Substitutions in a minibinder against a putative ovule protein

The target is a putative ovule protein from Solanoideae, possibly just one domain of it: MIISMFTMMVFMTIKPTFYLESFEVRSFDLSGNGGPGTTLKANWETKISIKNTNTRSSVLVNQVETSLVYRYVALDVSYMDHVEIQKDSNVQILDAFSFPSSKRTFNADSAVKEMAKDRERGQIMFDLKLEVQLMVKSNVFHKSEKMRLFCERITLDFKNSTSNIPTWNGNKHECVSGL

The starting design is a 70-residue minibinder: NDDDAGRVKLLRQDGVVYFLNARGRKIARLDDDKEELTGDPKNPKFRPQLRAALPYLSPKERARVEAVLA

In silico complex, binder last:
């Protein structure tokens, strides 16, 4: 009986849910039309919430690595660690990304050229990729989890064909597992 | 690095605002019921991060952070 109860308690743990709450472009300085010498300097700000719906367990988020992605090319990366989320509660994270990245060298030359074409079309799309390591904890056990999540198809519109700052007009949504 | 230090990184939980460094580590916190930031808000290394957070704070929260930066 005791072993069976322990097994059931482990199976009843719930992984936290990640939501994209907002995605904003603060600057988008694109020079060129997609030909040679096209350059980009840009800044983004994101708000992600993490919800713990466990009624008996806390969640310790040991590490989150978030990548800003365009057409499968990473543009920048962000880190967060050691966040504890109590049972039945949530947290919100406000974060920033830049291109060129100050944290890593990303080979994005072809991506920048494609972004110039998307600007001319009036619409641009990004993804966020999250690599998460966490532990679900209770009084009697803890369980380590790894999650790979995607906040996909973050579509932004340029107000008109000459607009420099695209805006996200989509709805907030859950970031989901990518298999 | 100095470029990352000038960028916002905040965590909001249960009425508490946590100010984070570029690596995502907590450097200071501000509780709803306190007038002063706790943690390491007076460390000169963290002033750019605190300043970068100002536009994202409520008027009450902003006033408290500005007092530290003064």
């Amino acid at each position: 009986m005791i072993i069976s109860m322990f097994t059931m308690m482990v199976f009843m743990t719930i992984k936290p849910t990640f939501y994209l709450e907002s995605f904003e472009v603060r600057s988008f300085d694109l020079s060129g039309n997609g030909g040679p010498g096209t350059t980009l300097k840009a800044n983004w700000e994101t708000k992600i919430s993490i919800k713990n719906t466990n009624t008996r367990s806390s969640v310790l988020v040991n590490q989150v690595e978030t990548s800003l992605v365009y057409r499968y090319v990473a543009l920048d990366v962000s880190y967060m660690d050691h966040v504890e989320i109590q049972k039945d509660s949530n947290v919100q994270i406000l974060d920033a990304f830049s291109f060129p990245s100050s944290k890593r060298t990303f080979n994005a030359d072809s991506a920048v050229k494609e972004m110039a074409k998307d600007r001319e079309r009036g619409q641009i799309m990004f993804d966020l990729k999250l690599e998460v390591q966490l532990m679900v904890k209770s009084n009697v056990f803890h369980k380590s989890e790894k999650m790979r999540l995607f906040c996909e198809r973050i579509t932004l519109d340029f107000k008109n064909s000459t607009s420099n700052i695209p805006t996200w007009n989509g709805n907030k949504h859950e970031c989901v597992s990518g298999l | 690095n100095d470029d990352d230090a000038g960028r916002v990184k905040l965590l909001r939980q249960d009425g508490v605002v946590y100010f984070l460094n570029a690596r995502g580590r907590k450097i200071a916190r501000l509780d709803d019921d306190k007038e002063e930031l706790t943690g390491d808000p007076k460390n000169p290394k963290f002033r750019p991060q605190l300043r970068a957070a100002l536009p994202y704070l409520s008027p009450k929260e902003r006033a408290r952070v500005e007092a530290v930066l003064a």

Every structure here is computed, and every verdict on binding is drawn from those predicted interfaces rather than from measurement.

Lys9Arg + Tyr56Trp likely makes the binder much looser than its parent, the best design so far, which here is the starting one. In the parent, Lys9 on the binder's first strand forms a salt bridge to target Asp95 and hydrogen bonds to Ser78 and the backbone of Tyr79. Tyr56, on the second helix, hydrogen bonds to target Arg26 and Glu45 and rests on Leu94. The mutant cannot be placed reliably on the target. Both new side chains are bulkier, and either could be responsible.

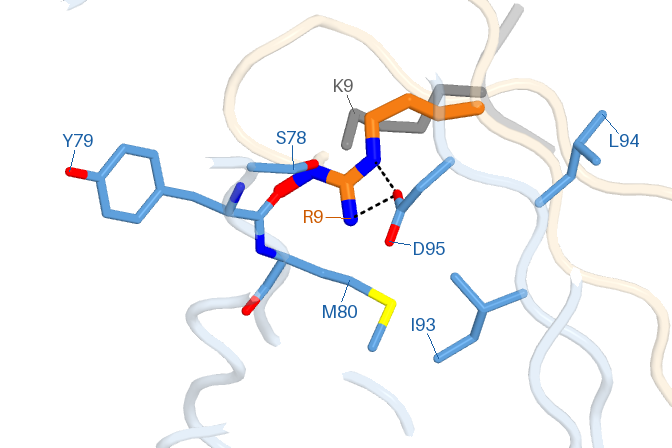
Binder Lys9Arg near target Ser78, Tyr79 and Asp95, with the old side chain gray, the new one orange and target residues blue. Each close-up shows one of several predicted models, with close polar atoms joined by dashes; some don't hold up in repeat predictions, and the text doesn't count them.

Arg23Trp is likely an improvement. The arginine in this binder loop only grazes target Tyr79 and Met80, whereas the tryptophan packs against Tyr79. A broad, rigid ring probably suits that aromatic surface better than a flexible, charged chain. Binder Arg7 also picks up a hydrogen bond to the backbone of target Ala96. This mutant becomes the parent.

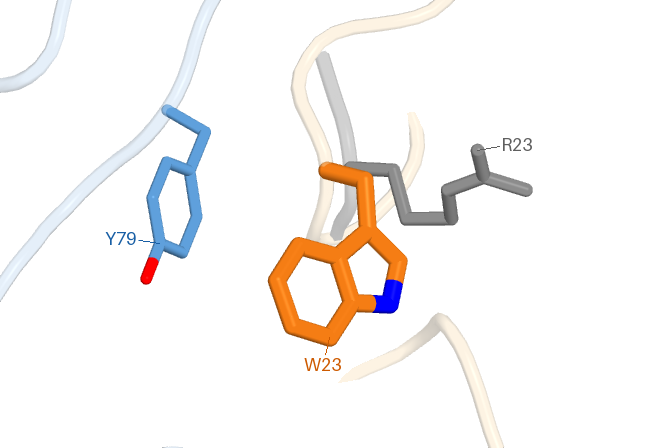
Binder Arg23Trp beside target Tyr79.

With Leu11Ile + Lys45Glu + Glu61Gln, the target is predicted to be bound better than by the parent. Leu11, in the first strand, lies against target Val83, Val91 and Ile93, while the isoleucine touches Met80 and Val83. Binder positions 45 and 61 are helical and make no lasting contact before or after. Elsewhere, binder Val8, Leu20 and Trp23 gain packing against target Glu45, Met80 and Lys103, respectively. A beta-branched residue suits a strand, so Ile11 is a plausible contributor, but its effect cannot be separated from the others. All three are carried forward.

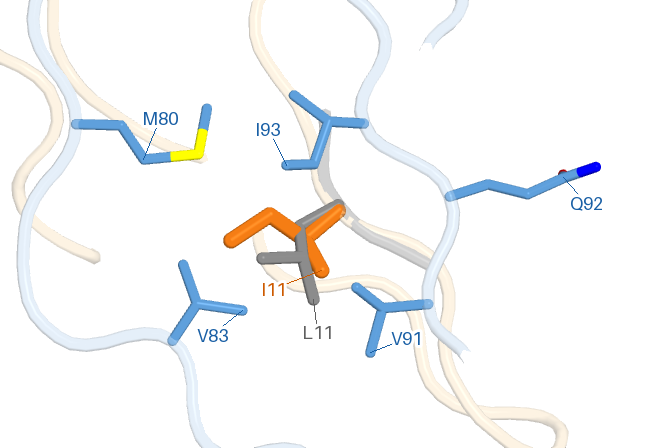
Binder Leu11Ile among target Met80, Val83, Val91 and Ile93.

For Gly24Lys, the computed binding worsens sharply. Gly24 sits in a binder loop and makes a main-chain hydrogen bond with the backbone of target Asp81. A lysine near an aspartate might look attractive, but the mutant has no well-defined binding mode. The loop probably needs either a backbone conformation that favors glycine or the close approach allowed by having no side chain.

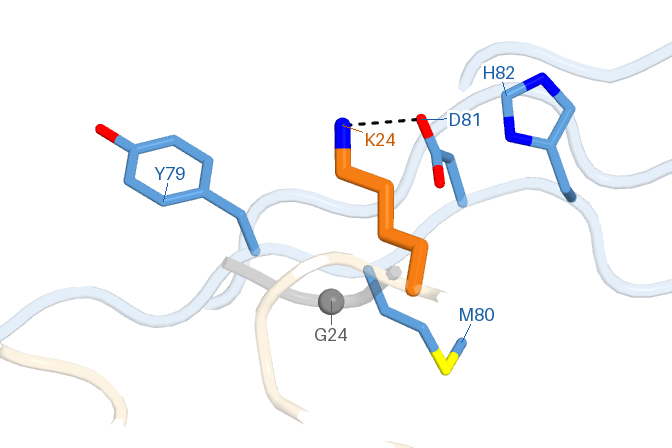
Binder Gly24Lys next to target Tyr79, Met80, Asp81 and His82.

Predicted affinity for the Gln49Arg mutant goes up. Neither side chain at this position in the second helix makes steady contact with the target. The model even loses the hydrogen bond from binder Lys9 to target Ser78, along with the packing of binder Leu20 on Met80 and Trp23 on Lys103. The contacts do not explain the gain, but Arg49 joins the parent.

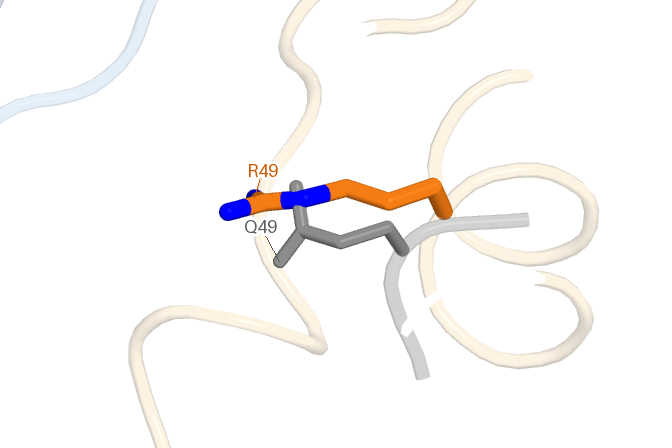
Binder Gln49Arg, with no target residue close enough to be drawn.

Asp4Ala + Lys9Arg likely loosens binding relative to the parent. Asp4, in the binder's first helix, forms a salt bridge with target Lys103 that alanine cannot make. Arg9 keeps the lysine's links to target Asp95 and the Tyr79 backbone. The lost charge pair is the visible explanation, although arginine was also present in the first mutant and may carry a cost of its own.

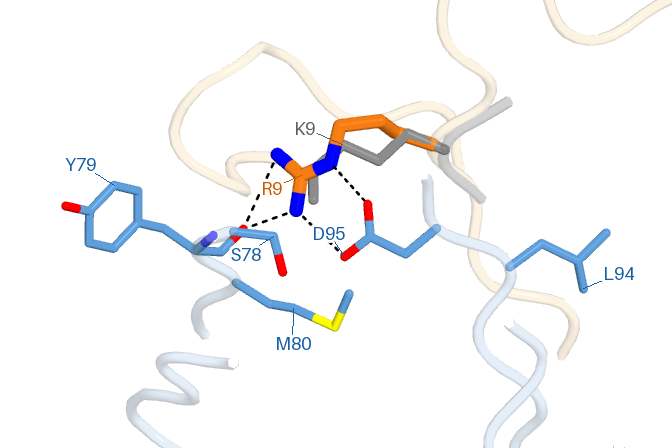
Binder Lys9Arg near target Ser78, Tyr79 and Asp95.

Arg12Leu is likely a wash. Arg12, in the binder's first strand, hydrogen bonds to target Gln92 but sits near the like charge of Lys47. Leucine keeps the main-chain pairing with Gln92, gives up the side-chain bond and packs on target Leu94, while binder Ile11 gains contact with Ile93. Extra packing and relief from repulsion may roughly offset the lost bond. The parent keeps Arg12.

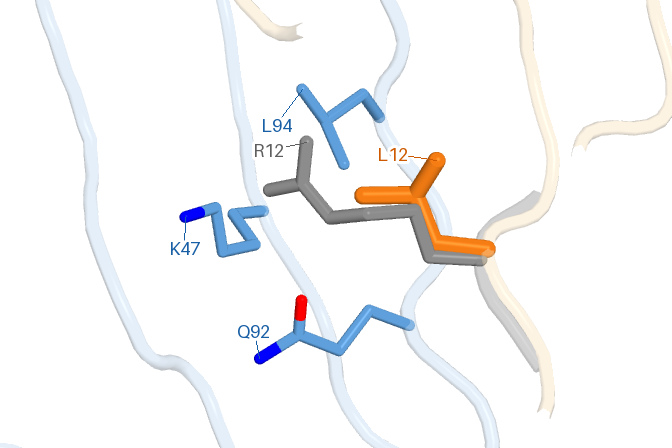
Binder Arg12Leu near target Lys47, Gln92 and Leu94.

After Tyr56Phe, the target is expected to be bound about as well as by the parent. Removing the hydroxyl removes the hydrogen bonds to target Arg26 and Glu45, but the ring still covers Leu94 and packs against Glu45. This suggests that the ring matters more than the hydroxyl. The substitution is not taken up.

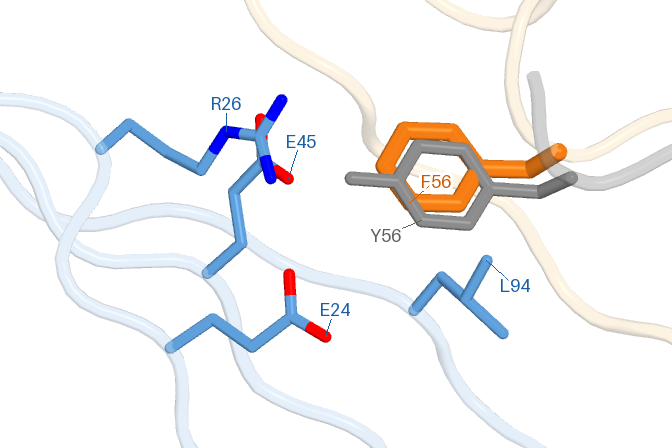
Binder Tyr56Phe near target Arg26, Glu45 and Leu94.

For Leu10Ile, the modelled binding holds. Both residues pair their backbone with that of target Leu94 and pack against its side chain. This strand position appears to accept either branching pattern in a hydrophobic residue of this size. Leu10 stays.

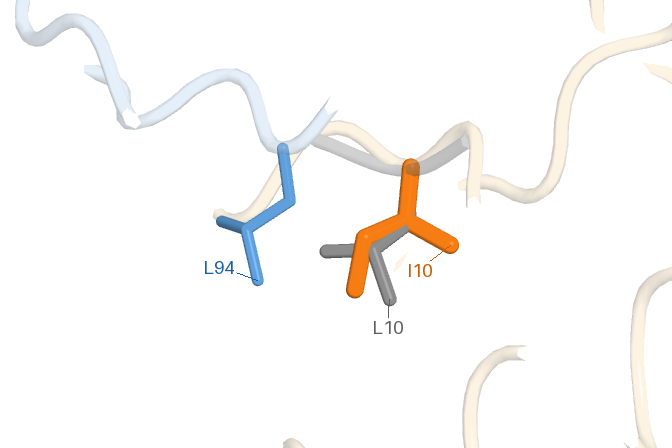
Binder Leu10Ile against target Leu94.

Predicted affinity for the Arg7His + Val8Met + Lys26Ser mutant falls steeply. All three positions lie in binder loops. His7 still touches target Ala96 but loses the arginine's hydrogen bond and packing with Asn43. Met8 keeps the valine's contacts with target Glu45 and Leu94 and extends to Asp95, while Ser26 gives up a marginal contact with His82. New hydrogen bonds from binder Lys9 to target Ser78 and from Gln13 to the Gln86 backbone do not compensate. Losing Asn43 or crowding position 8 could contribute, but the blame cannot be assigned, and the parent stands.

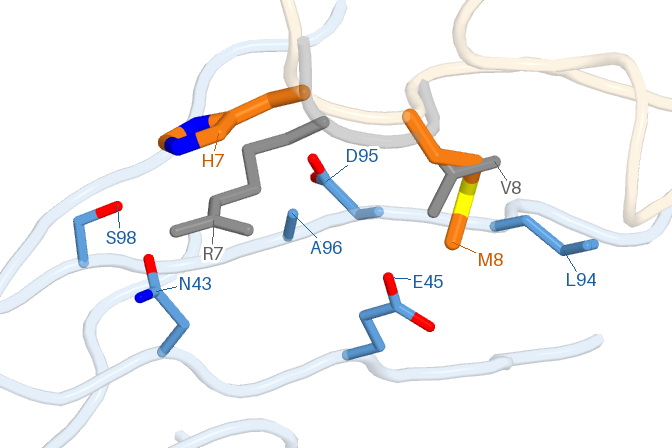
Binder Val8Met and Arg7His near target Asn43, Glu45, Leu94, Asp95 and Ala96.

Val8Tyr likely makes the binder far looser than the parent. Val8 nestles against target Glu45 and Leu94, just ahead of the binder's first strand, and with tyrosine there no convincing complex emerges. The ring is probably too large for the space, and may keep the neighboring strand from reaching its partner.

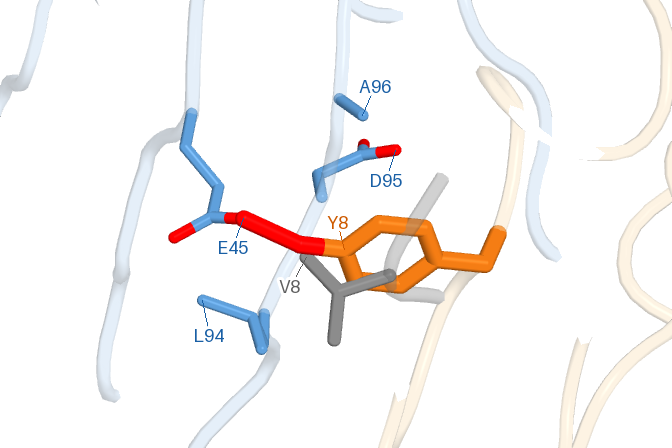
Binder Val8Tyr near target Glu45, Leu94, Asp95 and Ala96.

Ile11Asn + Arg25Gln + Tyr56Arg is likely a major setback. Asparagine puts a polar amide where isoleucine packed on target Met80 and Val83. Glutamine removes the charge that binder loop residue Arg25 pairs with target Asp81. Arginine replaces the ring that covered target Leu94 and bonded to Arg26 and Glu45. The mutant's position on the target becomes uncertain, and any of these changes could be the cause.

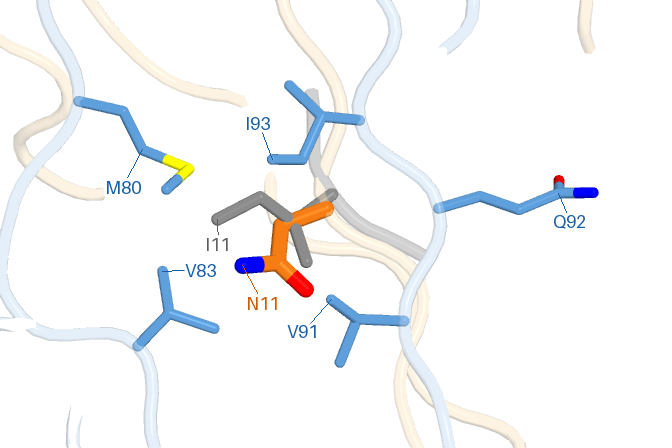
Binder Ile11Asn, superposed on the parent's pose, near target Met80, Val83, Val91 and Ile93.

With Asp2Pro + Ile11Thr, the target is predicted to be bound better than by the parent. Position 2, at the start of the binder's first helix, has no persistent contact either way. Threonine is beta-branched like isoleucine and preserves the packing on target Met80 and Val83. Binder Leu20 regains Met80, and Gln13 adds a hydrogen bond to the backbone of target Gln86. The smaller residue may let the strand settle, or proline may steady the start of the helix. Both substitutions pass into the new parent.

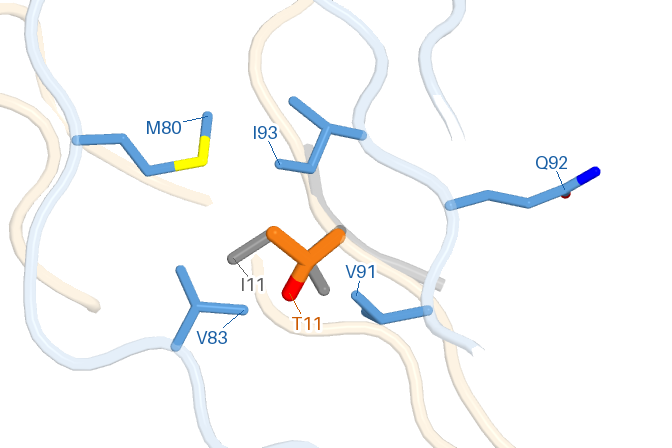
Binder Ile11Thr among target Met80, Val83, Val91 and Ile93.

For Val8Lys + Leu10Met + Tyr56Trp, the computed binding worsens greatly. In the parent, all three binder residues converge on target Leu94, with Val8 also touching Glu45 and Tyr56 hydrogen bonding to it. The mutant finds no dependable fit. Longer or bulkier side chains probably disrupt this cluster, in keeping with the earlier mutants that enlarged position 8 or carried Trp56, though no single substitution is isolated here.

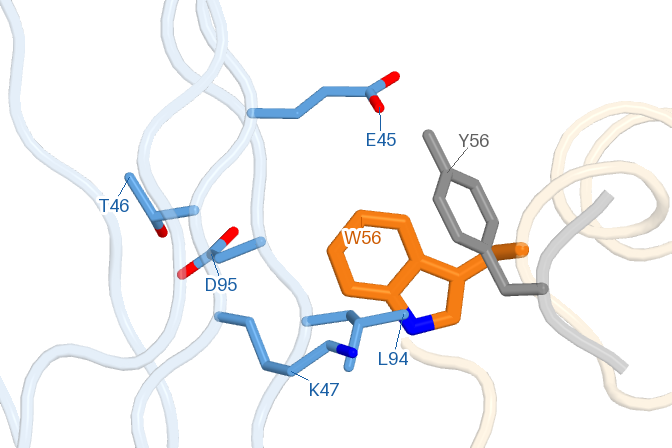
Binder Tyr56Trp, superposed on the parent's pose, near target Glu45, Lys47, Leu94 and Asp95.

Predicted affinity for the Lys9Ala mutant drops a long way. Alanine can supply neither the salt bridge to target Asp95 nor the hydrogen bond to the Tyr79 backbone, and the model no longer settles on a complex. The lysine seems to anchor the binder by linking two target strands.

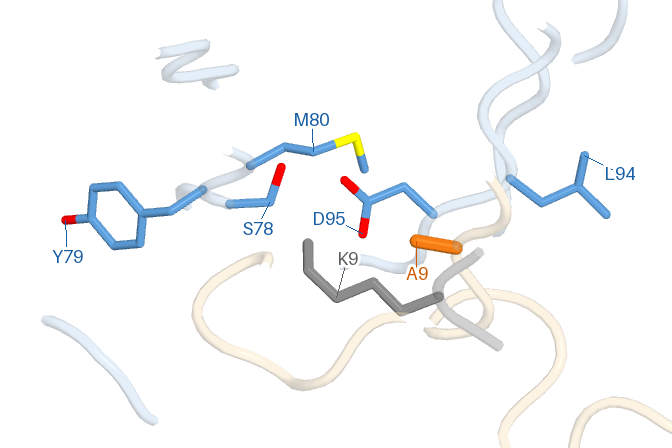
Binder Lys9Ala, superposed on the parent's pose, near target Ser78, Tyr79 and Asp95.

Lys9Leu likely leaves the binder much looser than the parent. Leucine retains much of the lysine's aliphatic bulk but offers nothing polar to target Asp95 or the Tyr79 backbone, and the docking is again unreliable. Taken with alanine, this suggests that the site needs the charged tip, and that filling the space is not enough.

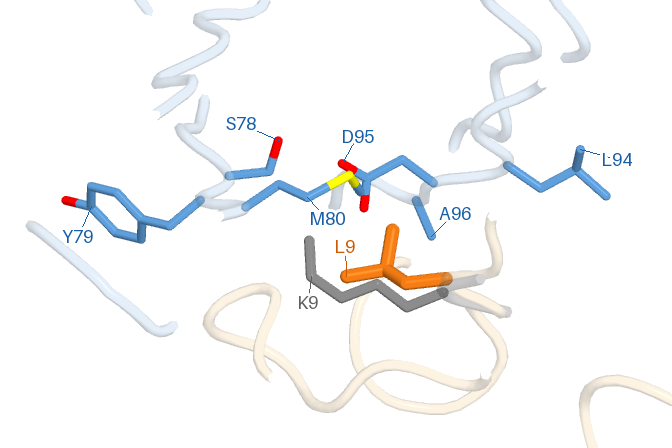
Binder Lys9Leu, superposed on the parent's pose, near target Ser78, Tyr79 and Asp95.

Arg25Glu is likely a large setback. The arginine's salt bridge to target Asp81 disappears, and the glutamate hardly reaches that residue, presumably because the two acids repel. Binder Thr11 also loses contact with target Val83. Binder Lys9 gains a hydrogen bond to Ser78 and packing on Asp95, but these do not make up for it, and the parent keeps Arg25.

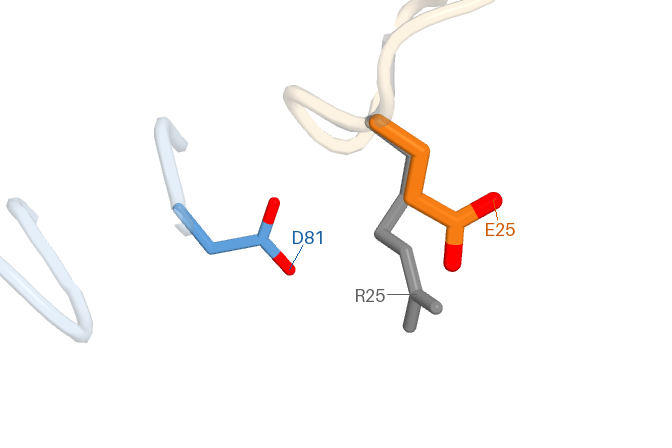
Binder Arg25Glu beside target Asp81.

The best design overall is the one reached with Asp2Pro + Ile11Thr. It differs from the start by Asp2Pro + Leu11Thr + Arg23Trp + Lys45Glu + Gln49Arg + Glu61Gln, and it is predicted to bind far better, through a confidently modelled interface.

Its sequence is: NPDDAGRVKLTRQDGVVYFLNAWGRKIARLDDDKEELTGDPKNPEFRPRLRAALPYLSPKQRARVEAVLA

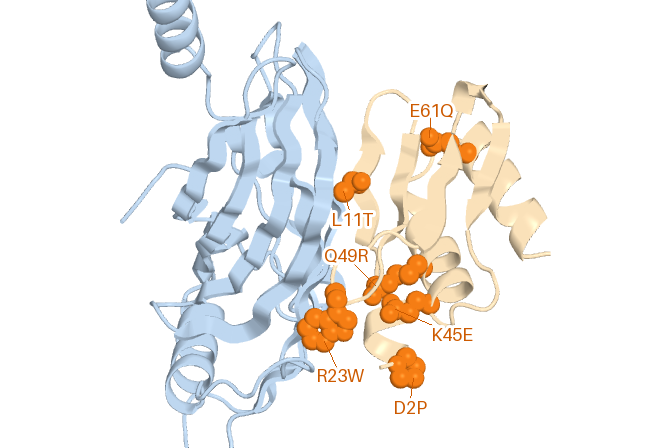
The whole final complex, with the target pale blue, the binder pale orange and the side chains that differ from the start as orange spheres.

The predictions favor a binder whose first strand pairs with the target backbone at Gln92 and Leu94, through binder positions 12 and 10. Around target Leu94, they favor a compact valine at binder position 8, leucine or isoleucine at 10, and tyrosine or phenylalanine at 56. Position 12 takes arginine or leucine about equally well. Position 11 faces target Met80 and Val83, and the improved designs carry beta-branched isoleucine or threonine there, though neither was tried alone. In the binder loop, tryptophan at 23 covers target Tyr79 and glycine at 24 meets the backbone of Asp81.

They also favor matched charges, with the clearest support for binder Lys9 against target Asp95 and Arg25 against Asp81. The evidence for keeping binder Asp4 against Lys103, and Arg7 against Asn43, comes only from combined substitutions. The changes to avoid are a large side chain at binder position 8, an uncharged one at 9, lysine in place of Gly24 and an acid at 25. Tryptophan or arginine at 56 and asparagine at 11 are also suspect, although they appear only alongside other changes.